Antibody Fv variants against the HTH-type transcriptional regulator ImmR

Target, ImmR from Bacillota: MYKRIRDLREDRDLTQKNMGEILNCSQRIYSNYECGDVDIPTQILIKLAEFHNTSVDYLLDLTDDKRPYSRKRNSST

Starting Fv, numbered sequentially along each chain: VH: QVQLVQSGAEVKKPGASVKVSCKAFGYTFTHFNIHWVRQAPGQGLEWVGWIRPSDGKTNYAQKFQGRVTMTRDTSISTAYMELSRLRSDDTAVYYCARRLVDDSALAIWGQGTMVTVSS VL: DIQMTQSPSSVSASVGDRVTIACRASESILELLNWYQQRPGKAPQLLIYAASSLQSGVPSRFSGSGSGTDFTLTINSLQPEDFATYYCQQSYNRPYTFGGGTKLEIK

All structures and binding changes described here were predicted by a computational model rather than measured.

1. VH Ser104Pro, in CDR-H3, made predicted binding much weaker. In the starting design, the serine's backbone hydrogen-bonded to Asn18 in a target helix. The proline variant could not be placed reliably on the target, so its contacts were unknown, but proline's rigid ring and missing backbone NH may have disrupted that bond. The starting design remained the baseline.

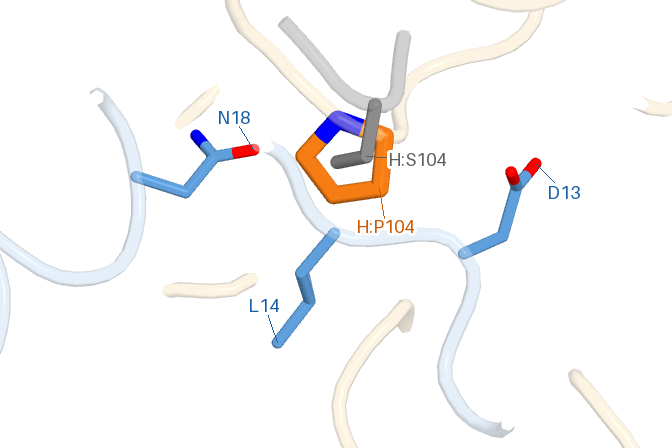
VH Ser104Pro near target Asp13, Leu14 and Asn18, with the old side chain gray, the new one orange and target residues blue. Throughout, dashed lines are the polar contacts of just the one model drawn; the discussion ignores those that don't recur across predictions.

2. With VL Glu31Phe, in CDR-L1, predicted binding was much stronger. The glutamate had made no consistent contact, whereas phenylalanine packed against the helical target residues Glu21 and Ile22. The gain probably came from covering nonpolar surface, perhaps helped by removing a negative charge near target Glu21. This design became the baseline.

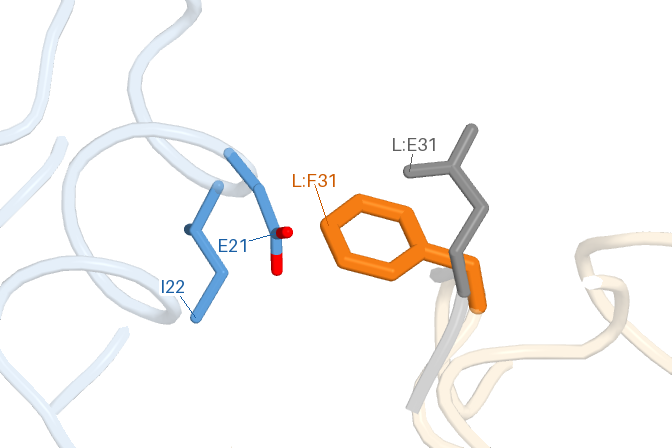
VL Glu31Phe beside target Glu21 and Ile22.

3. VH Asn33Arg + Ser104Asn was predicted to destabilize the complex. In CDR-H1, Arg33 replaced a hydrogen bond to target Asp13 with a salt bridge and also reached target Glu10, packing against it and bonding to its backbone. VH Asn104 kept serine's contacts with target Leu14 and Asn18, adding packing against Asp13 and a hydrogen bond to the Arg12 backbone. These extra contacts did not explain the decline, and neither mutation could be blamed alone. Both were dropped.

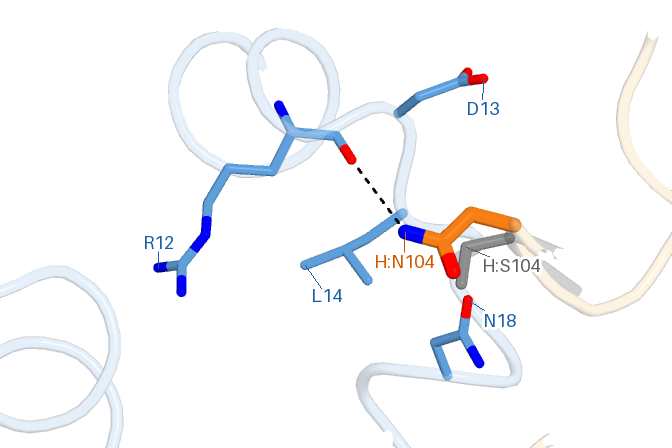
VH Ser104Asn with target Arg12, Asp13, Leu14 and Asn18.

4. VH Ser104Pro, now alongside VL Phe31, left the Fv much less likely to bind, by the model. Proline still lay against target Leu14 but lost the backbone hydrogen bond to Asn18. Although VH Asp102 picked up a backbone bond to that asparagine, VH His35 stopped packing against target Asp13, and VH Arg99 against target Thr15. The ring seemed to disturb the fit beyond its own position, and the baseline kept serine.

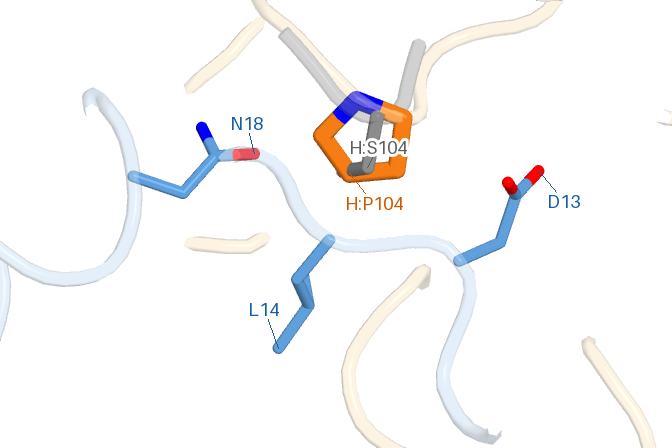
VH Ser104Pro shown with target Asp13, Leu14 and Asn18.

5. Predicted binding was weaker with VH Asp102Gly, in CDR-H3. Glycine preserved the backbone hydrogen bond to target Thr15 but had no side chain to rest against target Lys17. Losing that packing, along with a negative charge near the lysine, was a plausible cause, and glycine may also have loosened the loop. Aspartate stayed.

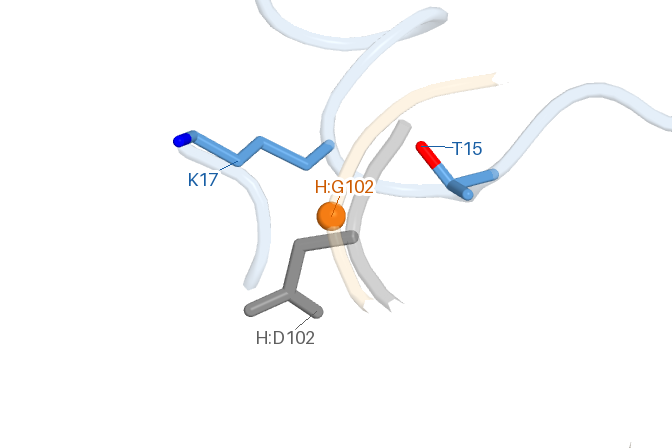
VH Asp102Gly next to target Thr15 and Lys17.

6. VH Arg99Ser, also in CDR-H3, was predicted to destabilize the complex severely. Arginine had formed a salt bridge with Asp13 and packed against Thr15, both in a target loop. The model found no dependable arrangement for the variant, but a short, neutral serine could presumably replace neither the reach nor the charge. The baseline was unchanged.

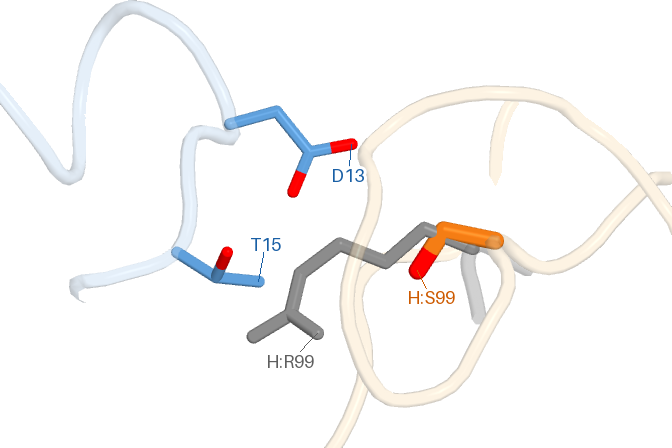
VH Arg99Ser with target Asp13 and Thr15.

7. VH Asn33Leu made the Fv more likely to bind, according to the model. Leucine gave up asparagine's hydrogen bond to target Asp13 while still packing against it, and VH Trp50 gained a hydrogen bond to the target Asp11 backbone. With VH His35 and Arg99 already supplying polar partners for Asp13, nonpolar packing may have been more useful here than another hydrogen bond. VH Leu33 joined VL Phe31 in the baseline.

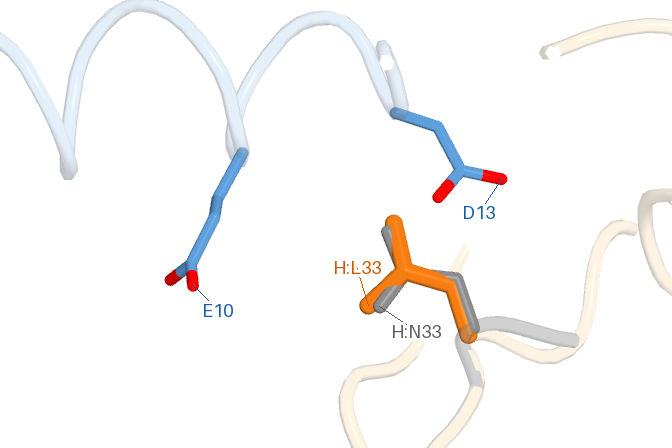
VH Asn33Leu near target Glu10 and Asp13.

8. Together, VH Val101Glu + VL Arg94Asn were predicted to stabilize the complex. VH position 101, in CDR-H3, only grazed target Thr15 with either side chain. VL position 94, in CDR-L3, hydrogen-bonded to the target Asp11 backbone both before and after. The contacts therefore offered no explanation, and neither mutation was tested separately. Both were carried into the baseline.

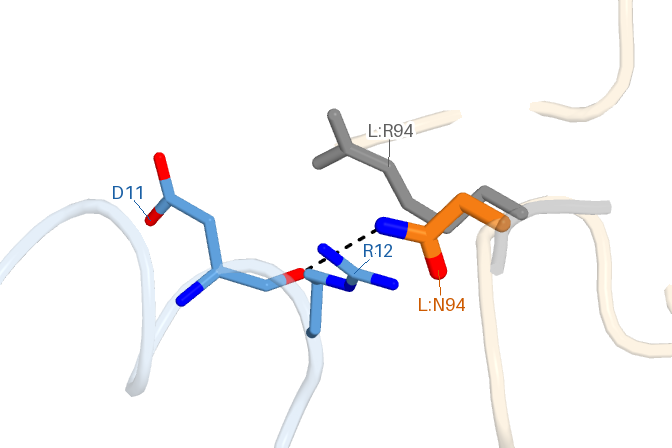
VL Arg94Asn beside target Asp11 and Arg12.

9. VH Trp50Gln + VL Leu32Val gave much weaker predicted binding. In CDR-H2, glutamine kept the hydrogen bond to the target Asp11 backbone but lost tryptophan's packing against that residue. In CDR-L1, the shorter valine hardly reached target Leu14, which leucine had packed against. Reduced packing was the likely cause, though each site's share was unknown. Neither mutation was kept.

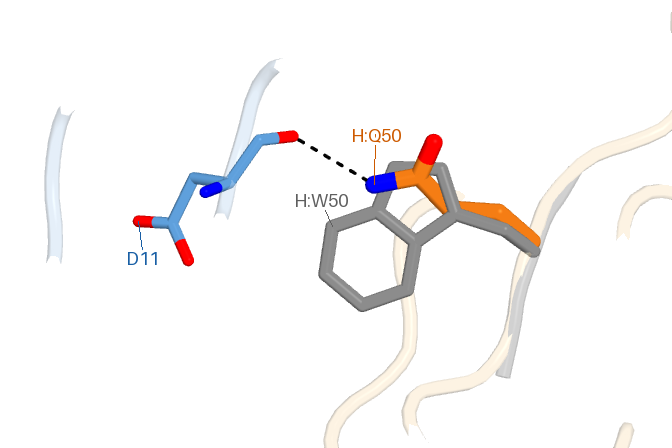
VH Trp50Gln with target Asp11.

10. The model rated VL Tyr92Ala, in CDR-L3, less likely to bind than the baseline. The backbone hydrogen bond to target Arg12 survived, but the aromatic contact with target Phe51 disappeared. VL Leu32 now packed against Phe51, apparently without making up for the missing ring. Tyrosine was retained.

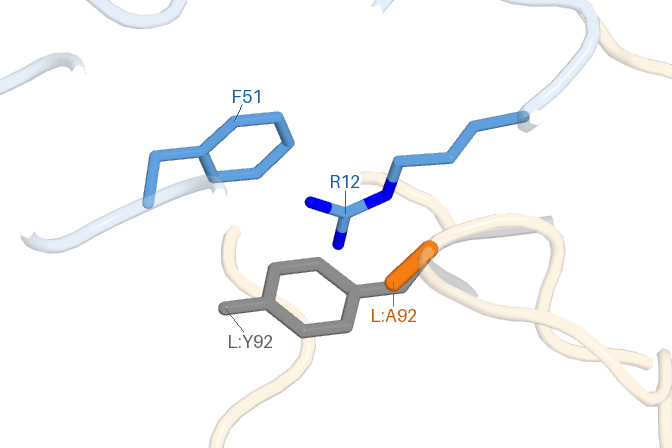
VL Tyr92Ala near target Arg12 and Phe51.

11. For VH Asp102Gly + VL Leu32Phe, predicted binding was weaker. VL Phe32 kept leucine's contact with target Leu14 and extended to Asn18 and Ile22. VH Gly102, however, lost both the backbone bond to target Thr15 and the packing against Lys17. VH Ser104 also lost its contacts with target Leu14 and Asn18, and VL Leu30 came away from target Ile22. Glycine alone had kept the Thr15 bond on an earlier baseline, so the bulky ring may have crowded its neighbours. The pair was discarded.

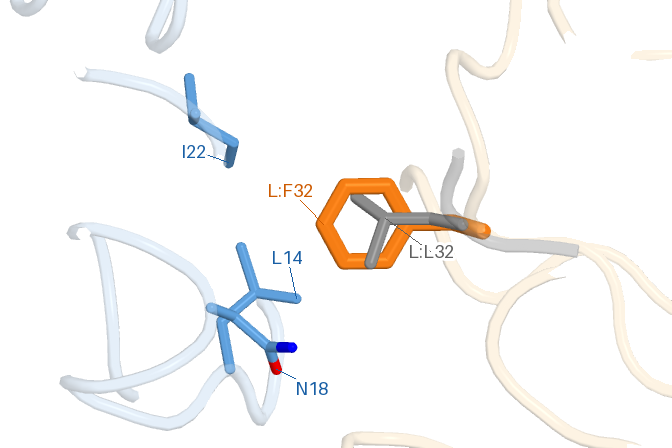
VL Leu32Phe with target Leu14, Asn18 and Ile22.

12. VH Asp103Lys, a charge reversal in CDR-H3, was predicted to destabilize the complex. Aspartate had hydrogen-bonded to target Asn18 while sitting near the similarly charged Glu21. Lysine formed no salt bridge with that glutamate and merely brushed target Thr15. VH Ser104 gained a bond to the target Asp13 backbone but lost its bond to Asn18, while VH Arg99 and Asp102 lost their contacts with Thr15. The disruption seemed to outweigh any relief of repulsion, and the baseline stood.

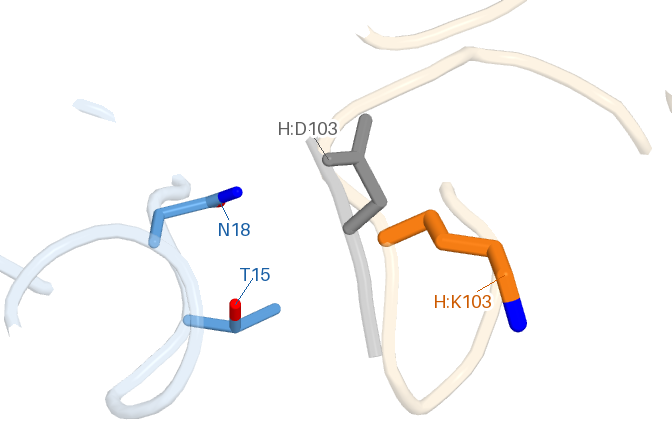
VH Asp103Lys beside target Thr15 and Asn18.

13. With VH Arg99Pro, the Fv was far less likely to bind, by the model. The baseline arginine packed against target Asp13 and Thr15 and formed a salt bridge with Asp13. No trustworthy bound structure emerged for proline. Since serine had fared similarly, losing arginine's interactions was a simpler explanation than backbone strain alone. Arginine stayed.

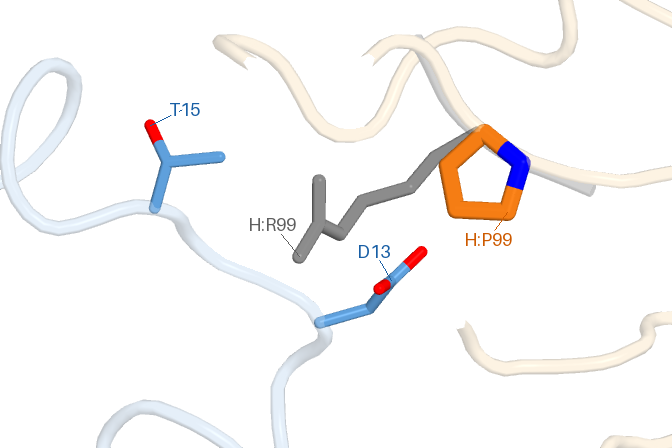
VH Arg99Pro near target Asp13 and Thr15.

14. VH Asp103Ser weakened predicted binding. Serine removed the negative charge near target Glu21, but it lost the hydrogen bond to Asn18 and made only glancing contact with that residue and Thr15. Taken with the lysine variant, this suggested that aspartate's hydrogen bond was worth more than the repulsion cost. The mutation was not kept.

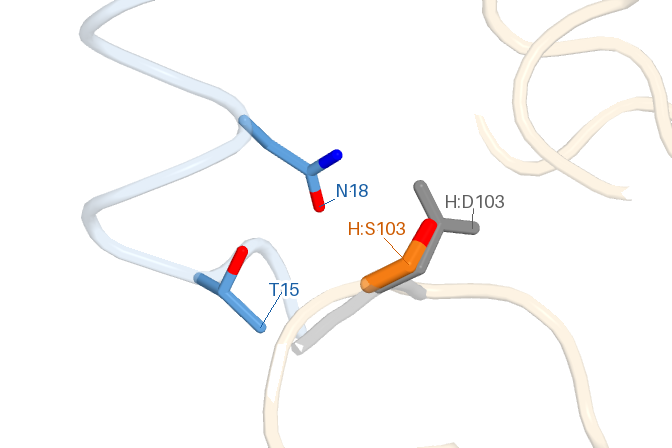
VH Asp103Ser with target Thr15 and Asn18.

15. On the current baseline, VH Ser104Pro was predicted to destabilize the complex. Proline again kept the packing against target Leu14 and lost the backbone bond to Asn18. VH Asp103 lost its own bond to Asn18 and was no longer close to target Glu21, and VH Arg99 stopped packing against target Thr15. The penalty was smaller than in designs 1 and 4, but again suggested a distorted CDR-H3. Serine remained.

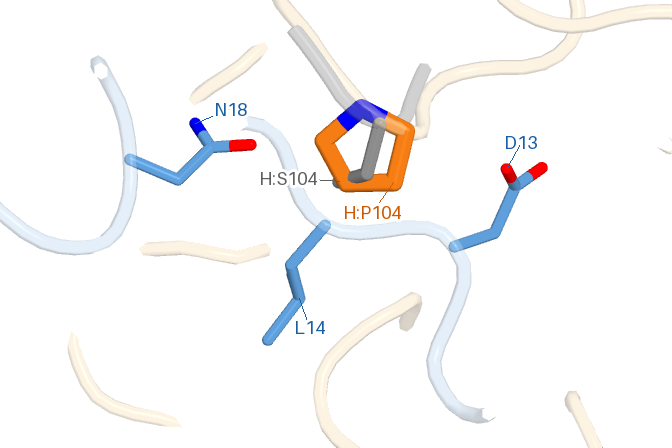
VH Ser104Pro alongside target Asp13, Leu14 and Asn18.

Design 8 ranked best overall, with much stronger predicted binding than the starting Fv. It carried VH Asn33Leu + Val101Glu and VL Glu31Phe + Arg94Asn, and its interface was modelled with confidence.

Its sequence: VH: QVQLVQSGAEVKKPGASVKVSCKAFGYTFTHFLIHWVRQAPGQGLEWVGWIRPSDGKTNYAQKFQGRVTMTRDTSISTAYMELSRLRSDDTAVYYCARRLEDDSALAIWGQGTMVTVSS VL: DIQMTQSPSSVSASVGDRVTIACRASESILFLLNWYQQRPGKAPQLLIYAASSLQSGVPSRFSGSGSGTDFTLTINSLQPEDFATYYCQQSYNNPYTFGGGTKLEIK

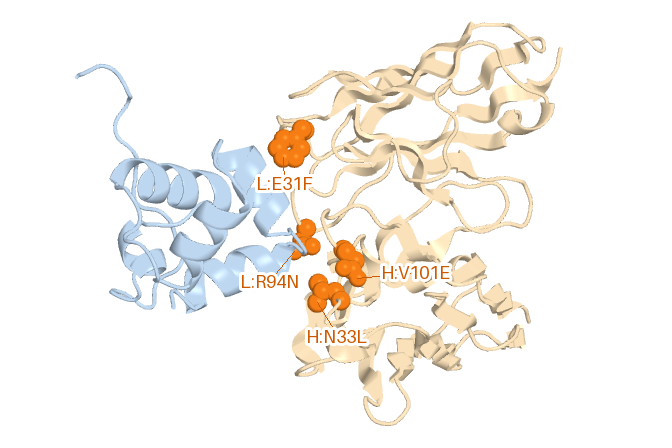
The whole final complex, with the target pale blue, the binder pale orange and side chains that differ from the start as orange spheres.

The predictions favored a binder that surrounded the target's acidic Asp11 and Asp13 with positive charge, hydrogen bonds and close packing. At Asp13, that meant arginine at VH 99, histidine at VH 35 and a nonpolar leucine at VH 33. At Asp11, the best design used the broad ring of VH Trp50, salt bridges from VH Arg52 and Lys57, and a hydrogen bond from VL Asn94. VL Tyr96 bonded to the neighbouring target Arg12 backbone. VH 35, 52 and 57 and VL 96 were never varied, so their roles rested on modelled contacts alone.

Along target Thr15, Lys17 and Asn18, the model preferred the short polar residues VH Asp102, Asp103 and Ser104, with their hydrogen bonds intact. Over the target's nonpolar Leu14, Ile22 and Phe51, it favored aromatic rings at VL 31 and 92, accompanied by leucines at VL 30 and 32.

The predictions argued against replacing VH Arg99, putting proline at VH 104 or glycine at VH 102, and trimming side chains that packed against the target. They also discouraged giving up the VH Asp103 hydrogen bond to relieve a charge clash, or adding bulk at the expense of neighbouring contacts.